Mutations in a minibinder against 6-carboxy-5,6,7,8-tetrahydropterin synthase

The target is 6-carboxy-5,6,7,8-tetrahydropterin synthase from Pedobacter.

Target sequence: MQIYITRSVRFNAAKRIYREDWTPDQNLKVFGQAANANYHGHNFNLWVTFSKKPTPANEDLPFPKALDNVLENEIIAKIDHKNLSLNVDFIKGKLATTDQLCIAIFNLLRPIVNAHENFGLYSVKLQEAEGYLVTYLGV

Starting binder: GNYPFSSVDPDKLEVYKEAAKDMSDEELLSFAFAVAEQVHYERNGKGFFEFPSAEEILEDFKEFLNQ

In silico complex, binder last:
Amino acid sequence: MQIYITRSVRFNAAKRIYREDWTPDQNLKVFGQAANANYHGHNFNLWVTFSKKPTPANEDLPFPKALDNVLENEIIAKIDHKNLSLNVDFIKGKLATTDQLCIAIFNLLRPIVNAHENFGLYSVKLQEAEGYLVTYLGV
Amino acid sequence: GNYPFSSVDPDKLEVYKEAAKDMSDEELLSFAFAVAEQVHYERNGKGFFEFPSAEEILEDFKEFLNQ
Repeated sequence: MQIYITRSVRFNAAKRIYREDWTPDQNLKVFGQAANANYHGHNFNLWVTFSKKPTPANEDLPFPKALDNVLENEIIAKIDHKNLSLNVDFIKGKLATTDQLCIAIFNLLRPIVNAHENFGLYSVKLQEAEGYLVTYLGV
Repeated sequence: GNYPFSSVDPDKLEVYKEAAKDMSDEELLSFAFAVAEQVHYERNGKGFFEFPSAEEILEDFKEFLNQ
């Protein structure tokens, strides 16, 4: 039986959809209000689901202590109250879409989680405020 | 299967084609996500999609740009 463990955090970040190699007028023509120079903030909900390797009958493997604070140490510390377009290295050089951030978070966490023999990273789910939810399964 | 790009305002196609000129595949993938996000917001936040593969999204976007 495959067991899944979900941990969640909330964070706030500013973003815009803007290419630095384009003029302001080009960005506005293509992306409209998403390219506004004033940036706009979102409250994100993040769910990270870990897979737990099946154990022999009647054994319950504890969640690794090293992963207890992985979302706080890797996500909150790097993203919360930051500007995704300016201040977040692991998505720098990419358009700051929720899809791209979801993929980037998965790829940041995968090697950390996979270092633990009996655990894997199953999915990352990221929601912008008000009706935009992205799920990435790593493939 | 052309969602979300089938929902793009037709008036924007020529704008997007010119903007995508000379983009690498990596840049096109990023641009595809930005266009998809705009479509979701234009539909009052009701649309989303799961990403079974980046190759599929990139293919769909290239097809959209070549119409």

All structures and binding outcomes described here are computed, not measured.

1. Q: Binder Ala34 touches target Phe31, while binder Glu37 forms a salt bridge with target Lys15 and a hydrogen bond to the target's Thr98 backbone. If the budget covers only variants that improve binding, does A34L with E37D qualify? A: It doesn't; predicted binding drops sharply, and the starting binder remains the parent sequence. No reliable complex emerges, so crowding by leucine and the shorter reach of aspartate are only possible explanations.

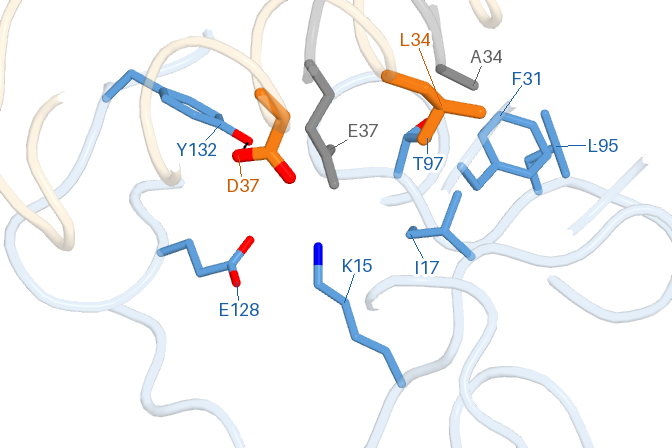
A34L and E37D, with old side chains gray, new ones orange, and target residues including Lys15, Phe31 and Tyr132 blue. Here and below, any dashes link polar atoms that lie close in one sampled model; some don't hold up in repeat predictions, and the text doesn't count them.

2. Q: On the binder's strand, Phe48 rests on target Leu133 and Phe49 has no consistent partner. What do F48E and F49Y mean for target engagement? A: Stronger engagement is predicted, and both are kept. Glu48 still meets Leu133, while Tyr49 contacts target Tyr132 and pairs its backbone with target Leu133 and Thr135. Better strand pairing may explain the gain, though neither mutation is tested alone.

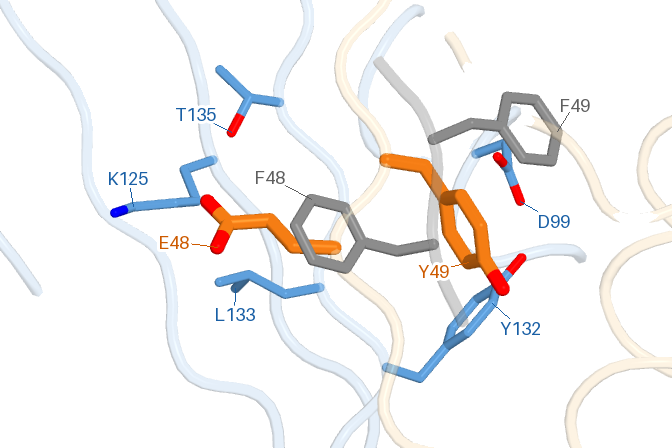
F48E and F49Y beside target Tyr132, Leu133 and Thr135.

3. Q: Binder Phe51, just past the strand, lies against target Ile103, Val134 and Tyr136. Does F51I retain less affinity than the parent sequence? A: No, it is predicted to hold more, and it is carried forward. Ile51 keeps those partners and adds target Asp99 and Cys102, despite losing a backbone bond to target Leu137. The smaller, branched side chain probably fits this largely nonpolar patch better.

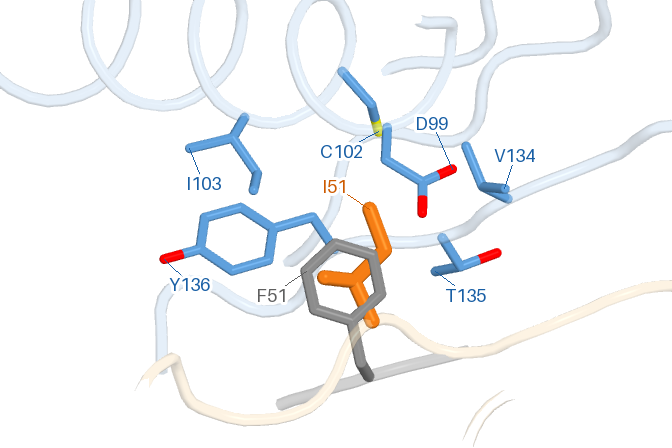
F51I among target Asp99, Cys102, Ile103, Val134 and Tyr136.

4. Q: Binder Glu27, in the second helix, forms a salt bridge with target Arg19, and binder Pro52 grazes target Val139. Does E27T with P52Y qualify as an improvement? A: It doesn't; predicted binding goes down, and the parent sequence stays. Tyr52 gains contact with target Leu137 and a backbone bond to Val139, but Thr27 scarcely reaches Arg19. The lost charge pair may outweigh these additions.

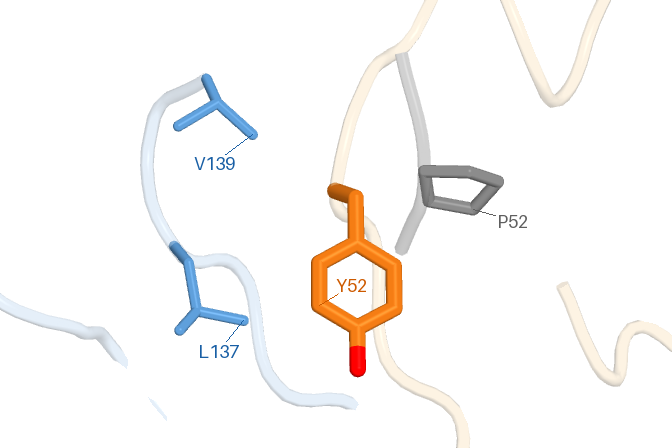
P52Y beside target Leu137 and Val139.

5. Q: Binder Glu27 pairs with target Arg19, and Ile51 occupies the patch around target Ile103. What is the consequence of E27P with I51W? A: Much weaker engagement is predicted, so neither is kept. The salt bridge disappears, and Trp51 leans only on target Tyr136, though its backbone bond to target Thr135 survives. Tryptophan may be too bulky, and proline may also disturb the helix.

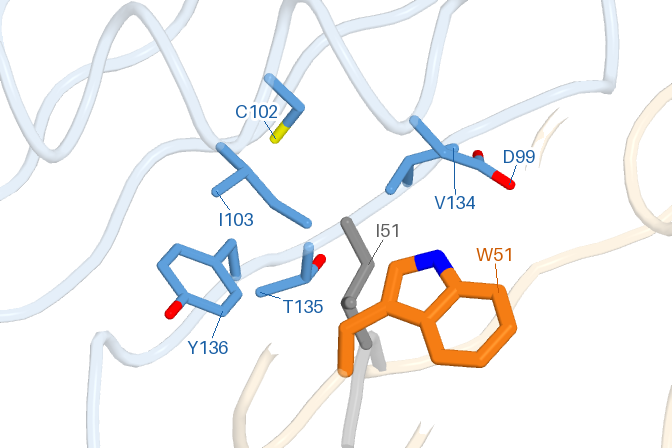
I51W near target Ile103, Val134, Thr135 and Tyr136.

6. Q: Binder Glu37 engages target Lys15 and Thr98, and binder Glu48 touches target Leu133. Does E37A with E48D retain less affinity than the parent sequence? A: Yes, far less is predicted, and the variant is dropped. It cannot be placed reliably on the target. Alanine cannot form the salt bridge, a plausible cause, but shortening position 48 may contribute.

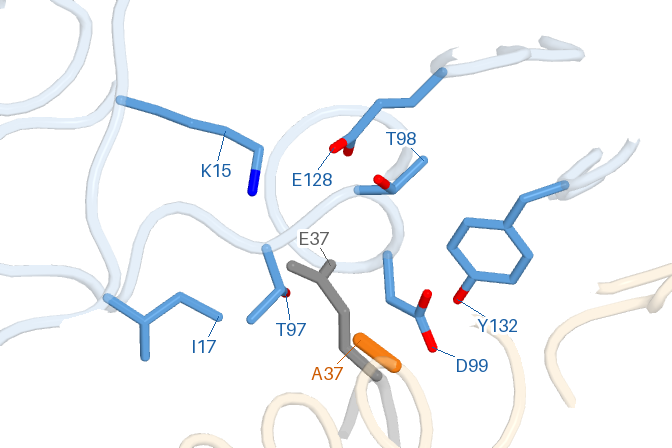
E37A near target Lys15, Thr97, Thr98 and Tyr132.

7. Q: Binder Ser30, in the second helix, skims target Leu95, while Glu48 meets target Leu133. Does S30E with E48W earn a place in the budget? A: It doesn't; predicted binding falls. Glu30 reaches target Lys94 and bonds to the Leu95 backbone, and Trp48 stays on Leu133. Binder Lys12 loses its hydrogen bond to target Val30, but the contacts offer no clear explanation.

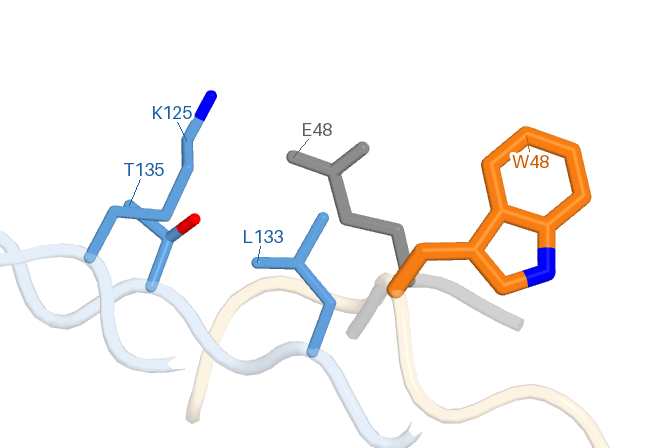
E48W beside target Lys125, Leu133 and Thr135.

8. Q: Binder Glu48 lies against target Leu133. What does E48L alone do to engagement? A: It is predicted to weaken greatly, so Glu48 stays. Leucine still touches Leu133, yet hydrogen bonds from binder Gly47 to Leu133 and binder Lys12 to target Val30 vanish. Nonpolar contact seems insufficient here; glutamate may help align the strand, perhaps through attraction to nearby target Lys125.

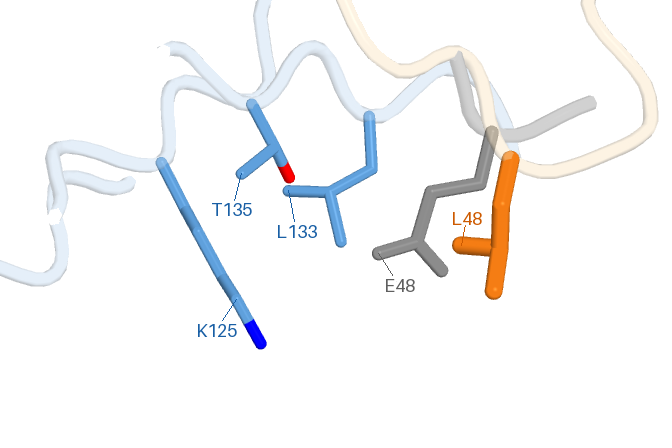
E48L beside target Lys125, Leu133 and Thr135.

9. Q: Binder Phe33, in the second helix, covers target Thr97, Asp99, Gln100 and Ile103, and binder Glu50 touches target Leu137. Does F33N with E50N retain less affinity? A: Yes, predicted affinity is far lower, and both are discarded. Asn33 loses Thr97 and Ile103, while Asn50 only brushes target Thr135. Removing the ring's broad nonpolar surface probably matters, although its share cannot be separated.

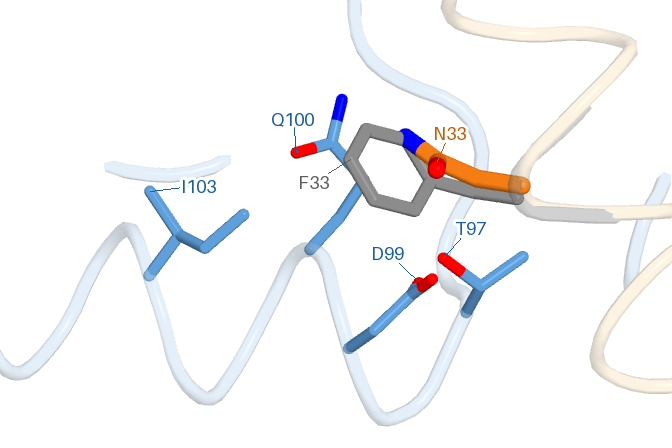
F33N against target Thr97, Asp99, Gln100 and Ile103.

10. Q: Further along that helix, binder Gln38 hydrogen-bonds to the backbone of target Val30 and Phe31, and binder His40 contacts target Tyr132. Does Q38V with H40M qualify as an improvement? A: It doesn't; predicted binding is about flat, and the parent sequence stays. Val38 loses the bonds but still touches target Phe31, and Met40 keeps Tyr132. Either those bonds add little or the mutations offset each other.

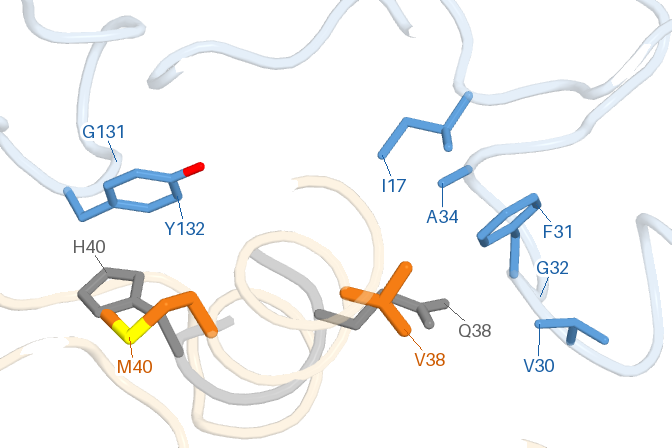
Q38V and H40M near target Val30, Phe31 and Tyr132.

11. Q: Binder Ala19 and Phe31, one on each of the first two helices, touch target Trp22 and Val30, and the latter also meets the target's own Phe31. What follows from A19P with F31M? A: Much weaker engagement is expected, and neither is kept. Both new residues retain only Trp22. A thinner hydrophobic cluster, a helix strained by proline, or both could be responsible.

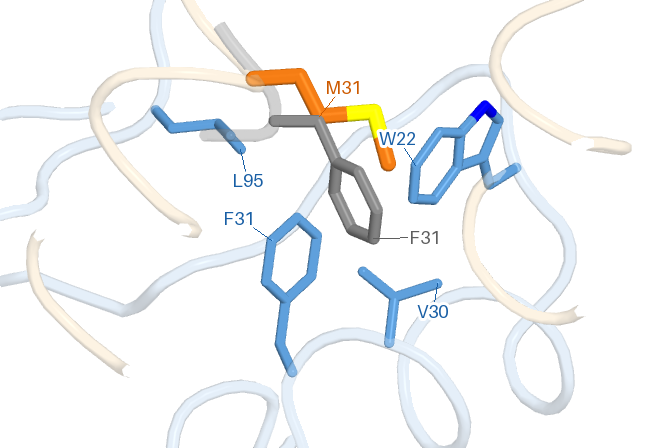
Binder F31M beside target Trp22, Val30 and Phe31.

12. Q: Binder Glu37 pairs with target Lys15 and hydrogen-bonds to target Thr98, but also sits near the target's acidic Glu128. Does E37F retain less affinity? A: Yes, much less is predicted, so Glu37 stays. The ring touches target Thr98, Asp99, Tyr132 and Val134 without replacing the salt bridge or hydrogen bonds. This single mutation suggests those polar interactions outweigh both added bulk and relief from repulsion.

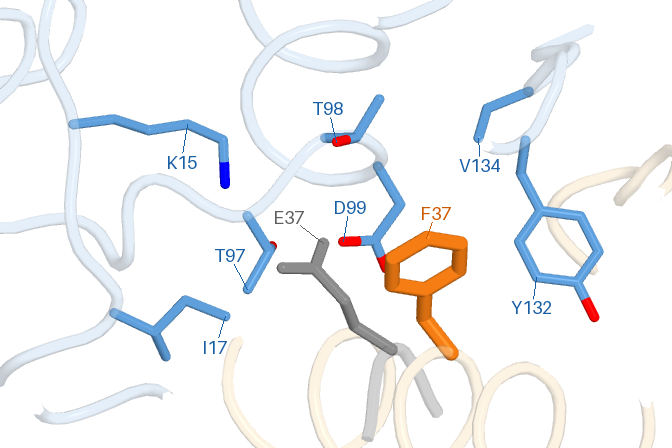
E37F among target Lys15, Thr98, Asp99, Tyr132 and Val134.

13. Q: Binder Ala34 sits against target Phe31, and Glu37 pairs with target Lys15. Does A34R with E37N merit the budget? A: It doesn't; predicted binding falls steeply. With no dependable bound structure, the cause is uncertain: arginine may not fit, and asparagine lacks glutamate's charge and reach.

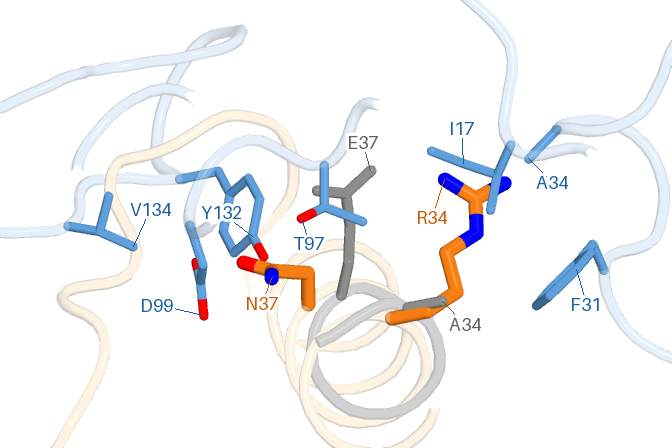
A34R and E37N, overlaid on the parent sequence's pose, near target Phe31, Thr97 and Tyr132.

14. Q: Binder Ser30 has only marginal contact with target Leu95, and His40 rests on target Tyr132. How does S30D with H40L affect engagement? A: Stronger engagement is predicted, and both join the parent sequence. Asp30 contacts target Lys94 and Leu95 and hydrogen-bonds to the Leu95 backbone and target Gln100. Leu40 keeps Tyr132, and binder Lys46 gains a bond to the target's Glu130 backbone. The new polar network plausibly helps, though leucine may contribute too.

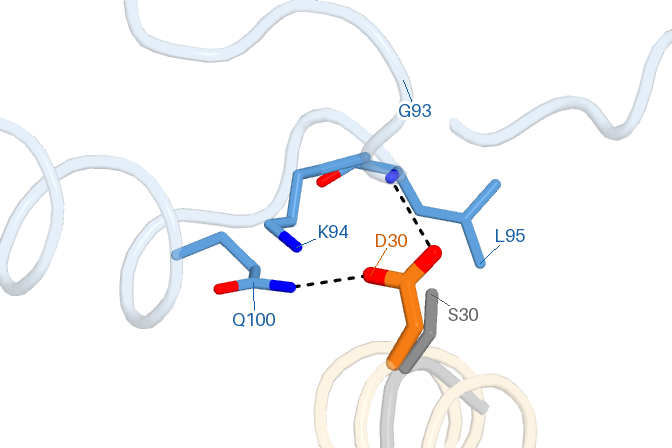
S30D beside target Lys94, Leu95 and Gln100.

15. Q: Binder Tyr49 now hydrogen-bonds to target Asp99, and Ile51 touches target Asp99, Cys102, Ile103, Val134 and Tyr136. Does Y49F with I51F retain less affinity? A: Yes, far less is predicted, and the parent sequence stands. Backbone pairing persists, but both positions lose Asp99 and Val134, and Phe51 also loses Cys102. The missing hydroxyl and a poorer fit at position 51 are likely causes.

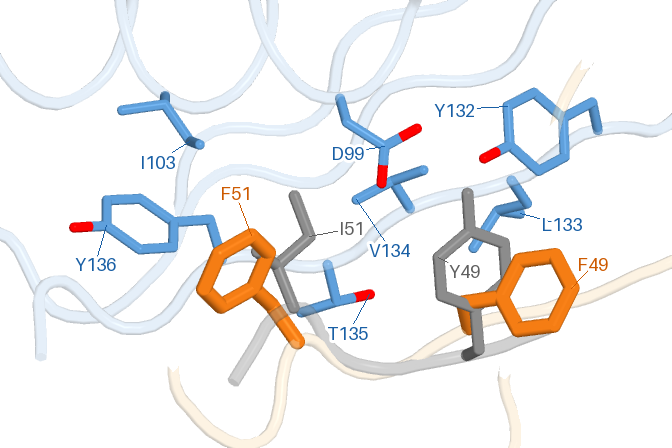
Y49F and I51F near target Asp99, Ile103, Tyr132 and Val134.

16. Q: Binder Glu50 touches target Leu137, and Ile51 fills the patch around target Ile103. Does E50R with I51A qualify as an improvement? A: It doesn't; predicted binding drops heavily, and neither is kept. Arg50 makes only glancing contacts, Ala51 loses target Asp99, Cys102 and Val134, and binder Tyr49 releases Asp99. Alanine is probably too small, though the charge reversal may also hurt.

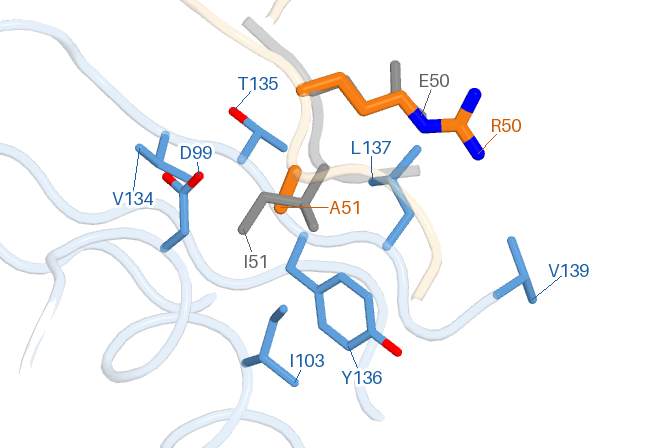
E50R and I51A near target Ile103, Val134, Tyr136 and Leu137.

17. Q: Binder Met23, in a loop, touches target Trp22, and Asp30 hydrogen-bonds to target Leu95 and Gln100. What is the consequence of M23L with D30L? A: Weaker engagement is predicted, so both are dropped. Leu23 leaves Trp22, Leu30 loses the hydrogen bonds, and binder Glu27 and Tyr49 part from target Arg19 and Asp99, respectively. Any of these losses could contribute.

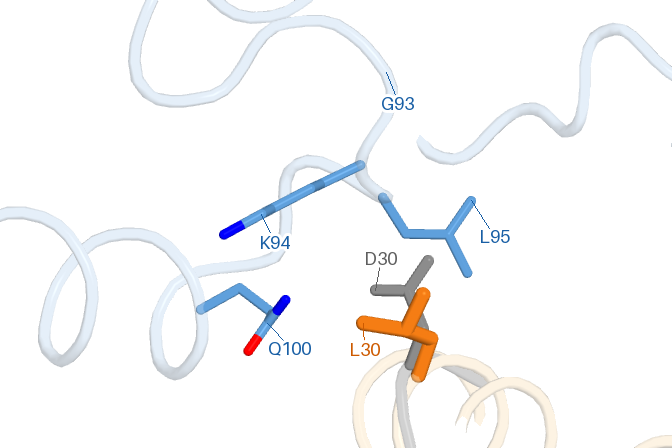
D30L beside target Lys94, Leu95 and Gln100.

The best design is variant 14, which carries S30D, H40L, F48E, F49Y and F51I and is predicted to bind far better than the start, with a confidently modelled interface.

Final binder: GNYPFSSVDPDKLEVYKEAAKDMSDEELLDFAFAVAEQVLYERNGKGEYEIPSAEEILEDFKEFLNQ

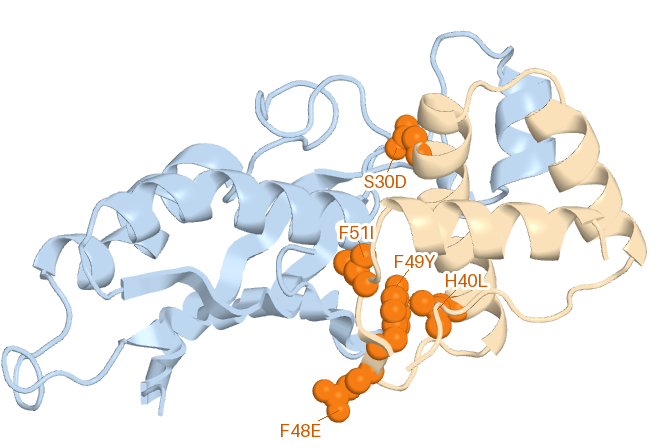
The final complex, with the target pale blue, the binder pale orange and side chains that differ from the start as orange spheres.

The predictions favor a binder strand paired with target Leu133 and Thr135, with glutamate at binder position 48, tyrosine at 49 reaching target Asp99, and isoleucine at 51 fitting against target Cys102, Ile103 and Val134. On the binder's second helix, they favor Glu37 facing target Lys15 and Asp30 bonding to target Leu95 and Gln100. Single mutations support the choices at 37, 48 and 51. Less direct evidence, from paired mutations, supports Asp30 and Tyr49, along with binder Glu27 for target Arg19, aromatic rings at binder positions 31 and 33, and a small residue at 34. Binder positions 38 and 40 appear to tolerate nonpolar replacements.

The predictions argue against replacing binder Glu37, putting hydrophobic residues at 48, using alanine or an aromatic ring at 51, and, less certainly, introducing proline into the helices.